# Designing an antibody against a cytoplasmic protein

How does an antibody grip a surface that mixes oily side chains with charged and polar groups? Covering leucine and methionine is generally favorable, but a polar group stripped of water needs a new partner. Our target, a cytoplasmic protein or one domain of it, poses this problem at a mostly helical site.

Target: MDQQQLIDAVNQVMPFGKYAGRRLLELPEPYLVWFHQQGFPKGKLGEQLALIYEVKLNGLEAMLKPLLK

Starting antibody Fv: VH: QVQLVQSGAEVKKPGSSVKVSCKASGYGFLHHVTSWVRQAPGQGLEWIGGILPKYVIINYNAKFQGRVTITVDKSTTTAYMELSSLRSEDTAVYFCARLDRHGDTHALGVWGQGTTVTVSS VL: DIQMTQSPSSLSASVGDRVTITCKASQSISNALAWYQQKPGKAPKFLIYAASNRYSGVPDRFSGSGSGTDFTLTISSLQPEDFATYFCQQSYSLPLTFGQGTKLEIK

Here is the predicted structure of the unmutated complex.
């Protein structure tokens, strides 16, 4: 995965739901766990949510925080 | 069964490079960080870095950044660690290990058998 | 980086003894501490996660305690197979860091 794809994912804004308006990296982990259990949305947003979920689950969040704009 | 199998021992000269492989089986390789840890003779353990294979997200210990390259081959579920500009103090057993999540913490739950790298002139 | 300091560096004890190994972090790591056992020529074996929880299959004579900066591994009744070196490791932040090890010799 290239650096631009990571930058895009962390800066993507959640377009709906309880935390609409937050960047995906800033979503609470329990909310991402819920999506994982129900299924992530199809398309680019779903792929970005899955990436952020796995980053948080594997303890890698701190490496992505500097990419926030 | 879950296991990590590493490549065999290496004897290297100072200034050269070594590339150690770590073949994973029995679990979802793409979704777990594979870490590299080394142990010099009679010494403790030192984390070198890790990779999350699905997204190729890599973290290096700053001590090794510039000399280490961690890669994966997704099709063979194999991780690699290459250390360049070898010195005698790089003589160690090199382990790969799977990082596991337990609650809100992480630990290295599955270990390879180790690869001895000896750097001597 | 978070430094992990173990004590003692080595100890000798008899079968049946209770031993205690300590691990101190250079800053608070909450409960993000794991313990490992390593026998000569072998890879480390995972024992304890989150400071106090035994991993599956680990005998109940092994127990962990502590939070913040001070942590303890206790073996309540030493067995001959417990001869090994023990390491702590923090997972609070990257890089992952280990204590220098405690070598336990059984007389």
């Amino acid at each position: 995965m290239d650096q631009q794809q990571l930058i895009d994912a962390v800066n993507q804004v959640m377009p709906f739901g309880k935390y609409a308006g937050r960047r995906l990296l800033e979503l609470p982990e329990p909310y991402l766990v819920w999506f994982h259990q129900q299924g992530f949305p199809k398309g680019k947003l779903g792929e970005q949510l899955a990436l952020i979920y796995e980053v948080k689950l594997n303890g890698l969040e701190a490496m992505l925080k500097p990419l926030l704009k | 069964q879950v296991q990590l199998v590493q490549s065999g021992a290496e004897v290297k000269k100072p200034g050269s490079s070594v590339k150690v492989s770590c073949k994973a089986s029995g679990y979802g390789f793409l979704h777990h960080v594979t870490s590299w840890v080394r142990q010099a003779p009679g010494q403790g353990l030192e984390w070198i870095g890790g990779i999350l294979p699905k997204y190729v997200i890599i973290n290096y210990n700053a001590k090794f950044q510039g000399r280490v390259t961690i890669t994966v081959d997704k099709s063979t579920t194999t991780a690699y660690m290459e250390l360049s500009s070898l010195r005698s103090e790089d003589t160690a057993v090199y382990f790969c290990a799977r990082l596991d999540r337990h609650g809100d913490t992480h630990a290295l739950g599955v270990w390879g058998q180790g690869t001895t790298v000896t750097v001597s002139s | 980086d978070i430094q992990m300091t173990q004590s003692p560096s080595s100890l000798s004890a008899s079968v049946g003894d209770r031993v205690t190994i300590t691990c101190k972090a250079s800053q608070s790591i909450s409960n993000a501490l794991a313990w490992y056992q390593q026998k000569p020529g072998k890879a480390p074996k995972f024992l304890i996660y989150a400071a106090s929880n035994r991993y599956s299959g680990v005998p109940d004579r092994f127990s962990g305690s502590g939070s913040g900066t001070d942590f303890t591994l206790t073996i309540s009744s030493l067995q001959p197979e417990d001869f090994a070196t023990y390491f702590c490791q923090q997972s609070y932040s990257l890089p992952l860091t280990f204590g220098q090890g405690t070598k336990l010799e059984i007389k």

HC and LC mark the antibody's heavy and light chains, each numbered sequentially. All structures and outcomes here come from computation, and none has been checked by experiment. Each variant is built on and compared with the working design, the best so far.

## HC Y55V/H106L

HC Y55, in CDR-H2, lies against target M1, L51 and E54 and hydrogen-bonds to the M1 and L51 backbones. HC H106, in CDR-H3, touches target N58 and bonds to the L57 backbone. What does Y55V/H106L do?

Result: Predicted binding is reduced. Valine keeps target L51 and E54 but loses M1, while leucine meets G59. The lost hydrogen bonds may contribute.

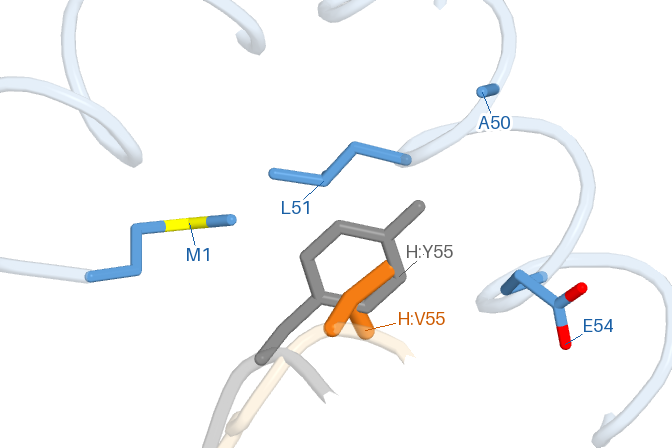
HC Y55V beside target M1, A50, L51 and E54, with the old side chain gray, the new orange and the target blue. The close-ups each come from a single predicted structure, whose polar contacts are dashed; some don't hold up in repeat predictions, and the text doesn't count them.

## HC Y55L/R101K

HC R101, in CDR-H3, forms a salt bridge with target E29 and both touches and hydrogen-bonds to L57. What if it becomes lysine while leucine replaces the HC Y55 ring?

Result: The variant is predicted to bind far worse, with no reliable pose. Keeping the positive charge is apparently insufficient in this pairing.

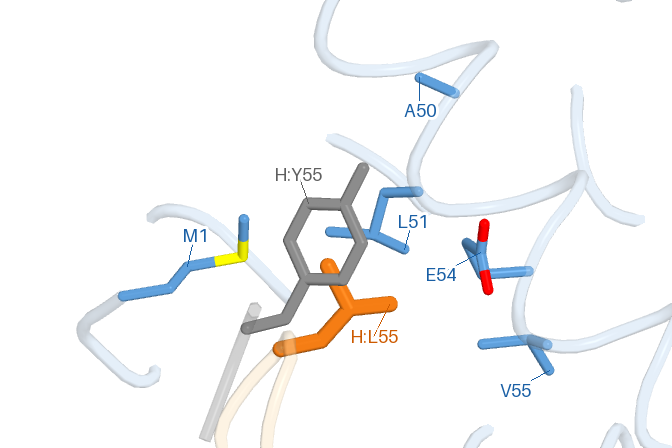
HC Y55L with target M1, A50, L51, E54 and V55.

## HC H32N/Y55E/R101P/H106S

HC H32, in CDR-H1, only grazes target N58, whereas HC Y55, R101 and H106 all bond to the target backbone. How does H32N/Y55E/R101P/H106S fare?

Result: It is predicted to destabilize the complex greatly, and its placement is uncertain. Glutamate might repel target E54 and proline might bend the loop, but neither is tested alone.

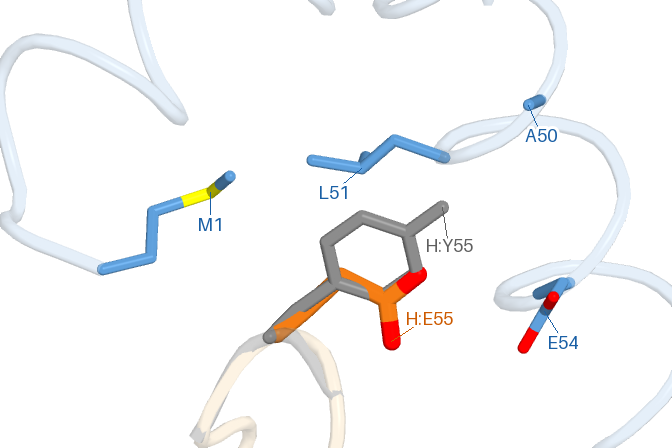
HC Y55E laid onto the earlier pose, near target M1, A50, L51 and E54.

## HC A107V

HC A107, in CDR-H3, makes no lasting target contact. Does a bulkier valine matter here?

Result: Predicted binding is essentially unchanged. Valine also stays clear of the target, and the starting antibody remains the working design.

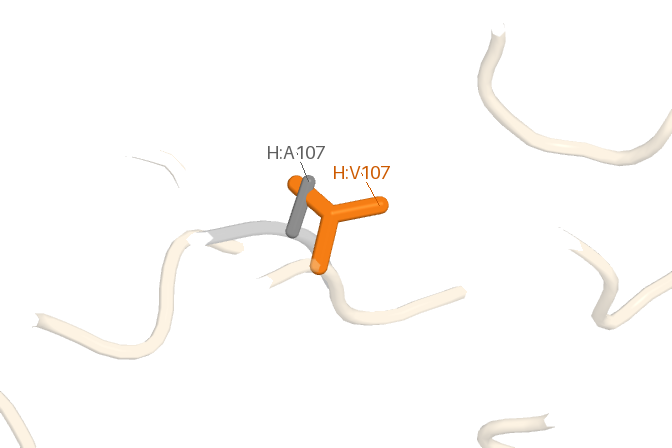
HC A107V, with no target residue close enough to draw.

## HC I57L and LC L96F

HC I57, in CDR-H2, rests on target L6 and M63, while LC L96, in CDR-L3, has no steady target partner. What follows from HC I57L with LC L96F?

Result: Predicted binding is greatly improved, and this becomes the working design. The antibody shifts: HC L57 meets target M63 and L64, HC V33 reaches M63, and HC N59 bonds to the M63 backbone, although the E29 salt bridge is lost. Leucine's shape may suit this oily patch, or LC F96, still off the target, may act indirectly.

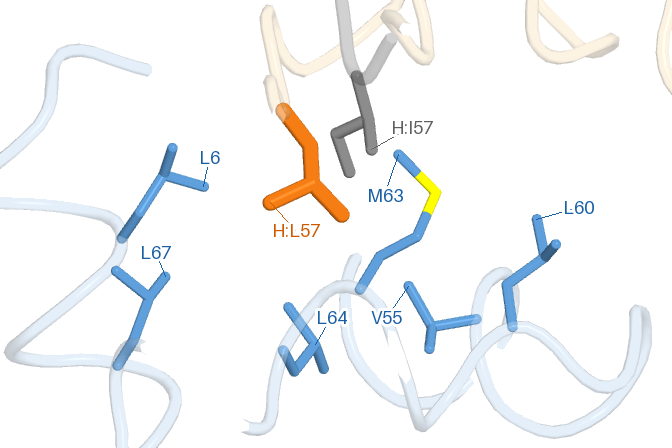
HC I57L among target L6, V55, L60, M63, L64 and L67.

## HC Y55G/R101L

HC Y55 still covers target M1, L51 and E54, and HC R101 now touches target N58 while bonding to the L57 backbone. What about Y55G/R101L?

Result: Predicted binding is sharply reduced, and no dependable pose emerges. Glycine offers no ring and leucine no side-chain hydrogen bond, so two contact regions probably suffer together.

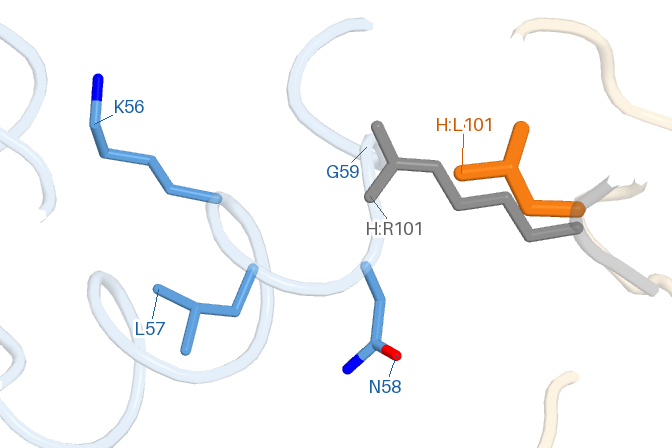
HC R101L laid onto the earlier pose, beside target K56, L57, N58 and G59.

## HC V56D/L57I/H102F and LC Y55P

HC V56 brushes target M1 and L6, and HC L57 contacts M63 and L64. HC H102 and LC Y55 lack steady target contacts. What happens with HC V56D/L57I/H102F and LC Y55P?

Result: The combination is predicted to bind far worse. Its pose is unresolved, so placing a charge near oily residues is only one possible cause.

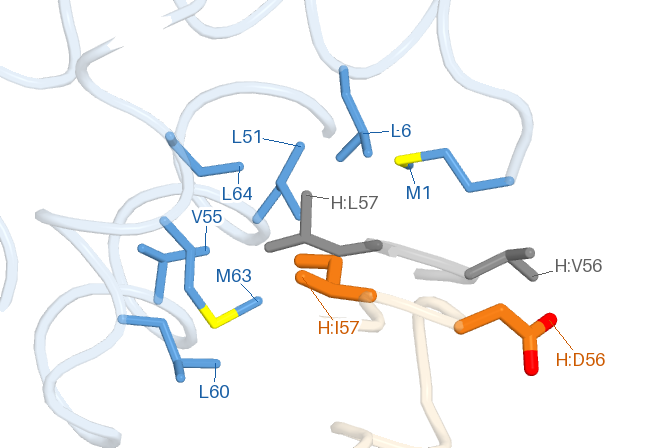
HC V56D/L57I with target M1, L6, L60, M63 and L64.

## HC H106F and LC N31D/S52D/P95V

HC H106 now bonds to the target N58 backbone and touches G59 and L60. How does phenylalanine do there, alongside LC N31D/S52D/P95V at loop positions without stable target contacts?

Result: The set is predicted to stabilize the complex and is carried forward. In a shifted pose, HC F106 covers target L57, N58 and G59, and HC H31 gains a backbone hydrogen bond to N58. Ring packing may repay histidine's lost bond, though the LC mutations could contribute from outside the interface.

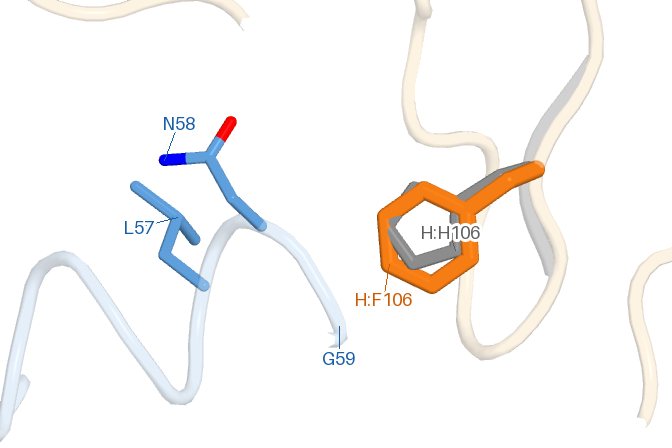
HC H106F near target L57, N58 and G59, with the old binder laid onto the new pose.

## HC H31Q/V33F/Y55H/F106L

In CDR-H1, HC H31 bonds to target E54 and N58, and HC V33 touches N58. HC Y55 and F106 hold rings against target L51 and L57, respectively. Where does H31Q/V33F/Y55H/F106L lead?

Result: Predicted binding is about the same, so the working design stays. HC H55 covers target A50, L51 and E54, HC F33 reaches L60, and HC K54 gains a salt bridge to E54. These gains may offset the lost H31 bond to E54 and HC L106 touching only G59.

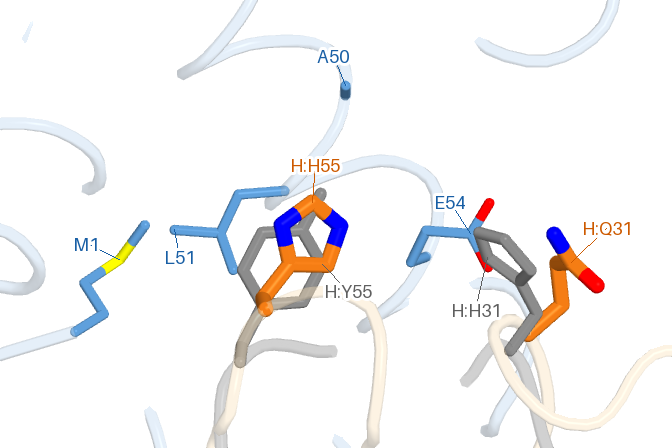
HC H31Q/Y55H with target M1, A50, L51 and E54.

## HC V56G and LC Y55K

HC V56 just reaches target M1, and LC Y55, in CDR-L2, has no regular target contact. What do HC V56G and LC Y55K change?

Result: The pair leaves predicted binding about level and is not kept. Neither new residue engages the target, suggesting little was at stake.

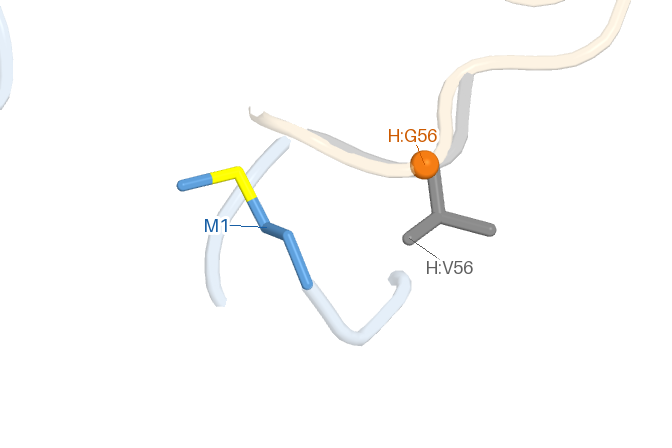
HC V56G beside target M1.

## HC H31F/Y55L/L99P and LC L94V

HC H31 and Y55 both contact target E54, and HC L99, in CDR-H3, skims N58. LC L94, in CDR-L3, lies on target L60, A62 and M63. How do HC H31F/Y55L/L99P and LC L94V compare?

Result: They are predicted to bind worse. HC F31 loses the hydrogen bond to target E54, HC L55 keeps only L51, HC P99 makes no steady contact, and LC V94 keeps only M63. Thinner contact across the site is the likely cost.

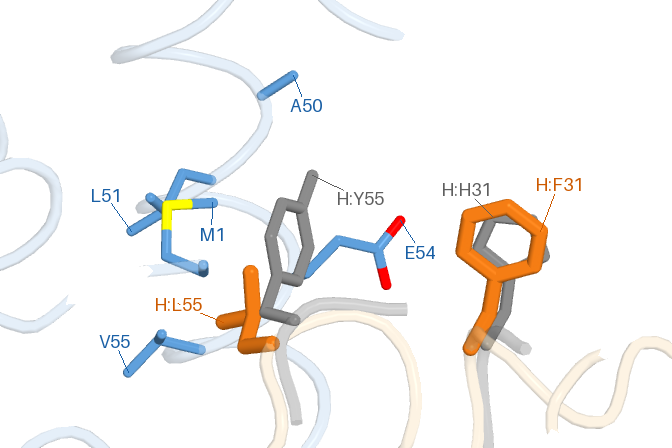
HC H31F/Y55L with target M1, A50, L51, E54 and V55.

## HC H32Y and LC A32S

HC H32 lightly touches target N58, while LC A32, in CDR-L1, sits off the interface. What comes of HC H32Y with LC A32S?

Result: Predicted binding is greatly reduced. Neither new residue holds the target, while HC Y55 loses its bond to target M1 and HC R101 its packing on target L57. These contacts do not readily explain so large a drop.

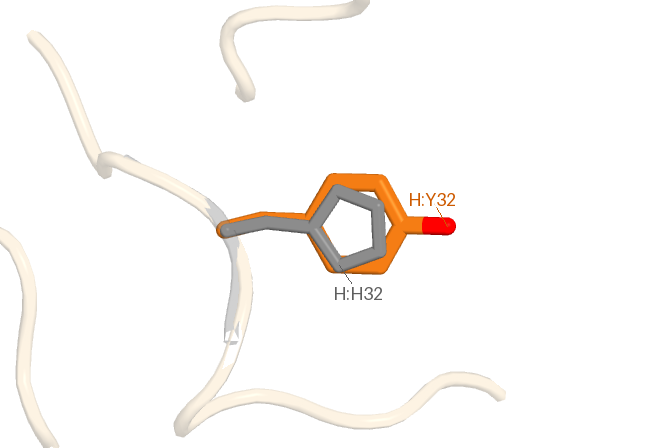
HC H32Y, with the old binder laid onto the new pose and no target residue near enough to draw.

## HC I58Y/F106W

HC I58, in CDR-H2, grazes target M63, and HC F106 spans target L57, N58 and G59. What does enlarging both through I58Y/F106W do?

Result: It is predicted to destabilize the complex strongly. Tyrosine still grazes M63, and tryptophan keeps the packing and bonds to the target L57 backbone. Yet hydrogen bonds to target M1 and K56 disappear, so the added bulk may displace neighbors.

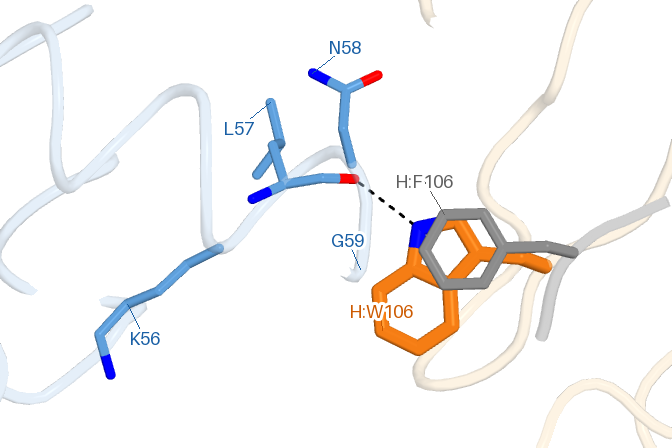
HC F106W against target K56, L57, N58 and G59.

## HC L99K

HC L99 makes only glancing contact with target N58. What happens when it alone becomes lysine?

Result: The variant is predicted to bind better and becomes the working design. Lysine hydrogen-bonds to the target N58 backbone, and HC V33 gains contact with L60. The amine probably satisfies a carbonyl that leucine cannot.

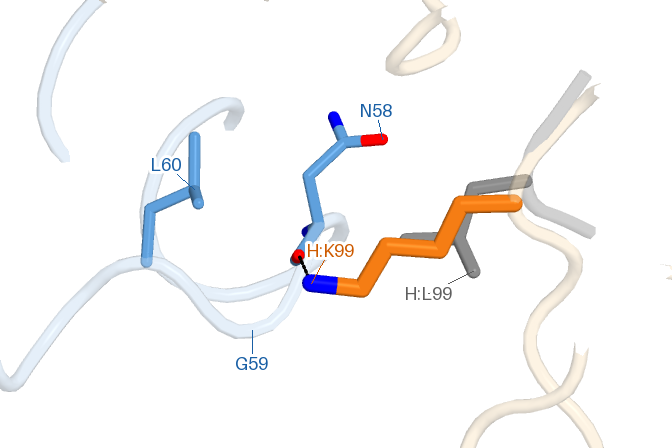
HC L99K near target N58, G59 and L60.

## HC L57I and LC L94R

HC L57 now rests on target L6, and LC L94 on L60, A62 and M63. How does this patch respond to HC L57I with LC L94R?

Result: A large reduction in binding is predicted. Isoleucine touches target L6 and M63, but arginine retains only M63. A charged group plausibly suits this nonpolar surface poorly, though isoleucine may share the blame.

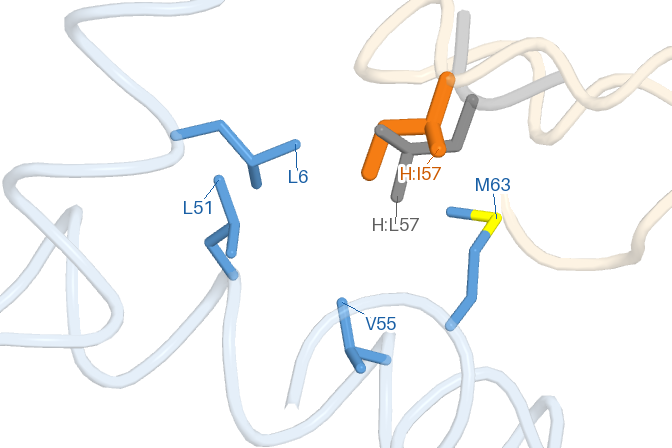
HC L57I among target L6, L51, V55 and M63.

## HC Y55T and LC L94F

HC Y55 covers target M1, L51 and E54, while LC L94 covers L60, A62 and M63. What if one ring goes and another arrives, through HC Y55T and LC L94F?

Result: This variant is predicted to bind much worse. Threonine holds only target L51, and phenylalanine loses L60. Both seem to fit less fully than the residues they replace.

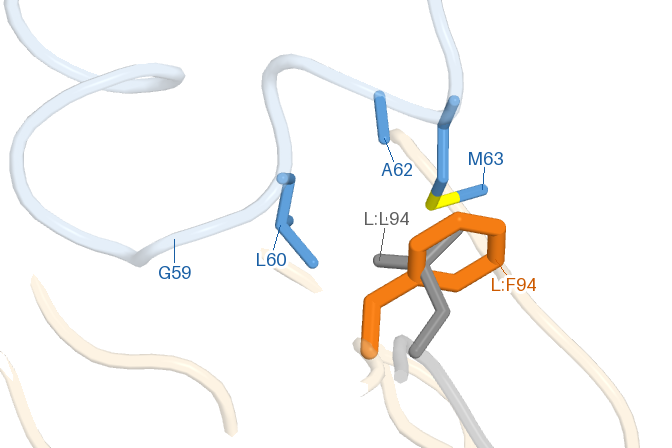
LC L94F with target G59, L60, A62 and M63.

## HC L52M/L57P

In CDR-H2, HC L52 contacts target E54 and L60, and HC L57 contacts L6. What is the effect of L52M/L57P?

Result: Predicted binding is steeply reduced. Both positions keep their partners and methionine adds target N58, but HC Y55 loses M1. Proline may strain the loop, since the contacts alone explain little.

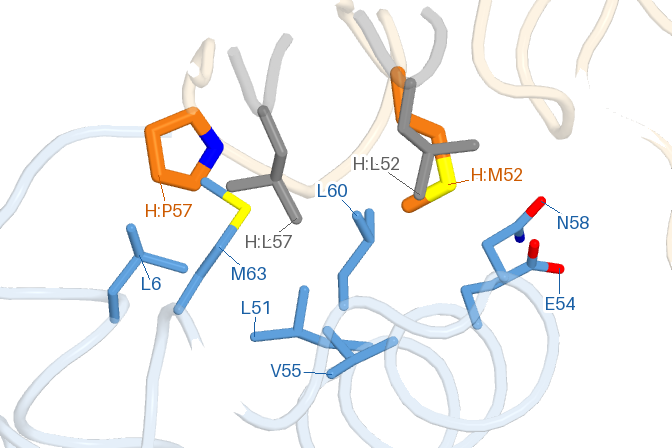
HC L52M/L57P with target L6, E54, N58, L60 and M63.

## What this target wants

The best design carries HC I57L/L99K/H106F and LC N31D/S52D/P95V/L96F. It is predicted to bind far better than the start, with a confidently modelled interface.

Final design: VH: QVQLVQSGAEVKKPGSSVKVSCKASGYGFLHHVTSWVRQAPGQGLEWIGGILPKYVLINYNAKFQGRVTITVDKSTTTAYMELSSLRSEDTAVYFCARKDRHGDTFALGVWGQGTTVTVSS VL: DIQMTQSPSSLSASVGDRVTITCKASQSISDALAWYQQKPGKAPKFLIYAADNRYSGVPDRFSGSGSGTDFTLTISSLQPEDFATYFCQQSYSLVFTFGQGTKLEIK

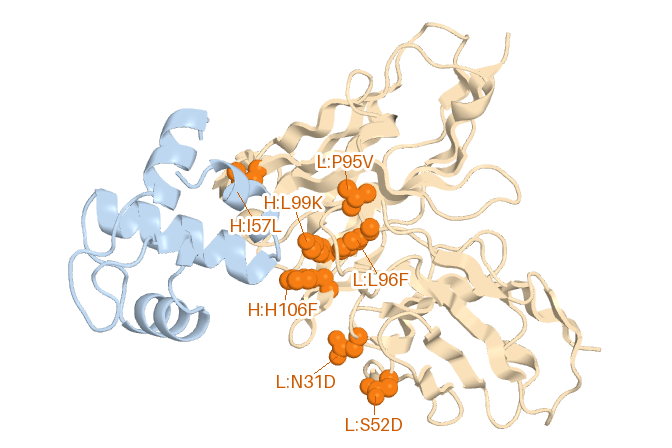
The whole final complex, with the target pale blue, the binder pale orange and side chains that differ from the start as orange spheres.

On the oily patch of target L6, L60, A62 and M63, the predictions favor leucines at HC 52, HC 57 and LC 94. Over target L51 and E54, they favor a ring at HC 55: tyrosine, or possibly histidine.

For the polar groups, they favor matching partners. HC H31 bonds to target E54 and N58, HC K99 to the N58 backbone, and HC R101 to E29 and the K56 and L57 backbones. Nearby, HC V33 and F106 supply nonpolar packing around target N58. Only HC L99K shows its predicted benefit in isolation, so the other preferences are inferences from contacts and combined mutations.

The predictions argue against nonaromatic residues at HC 55, replacing HC R101 or LC L94, and prolines in the contacting HC loops. They also suggest caution at HC H32 and with extra bulk at HC 58 and 106, where a mutation may disturb contacts beyond its own.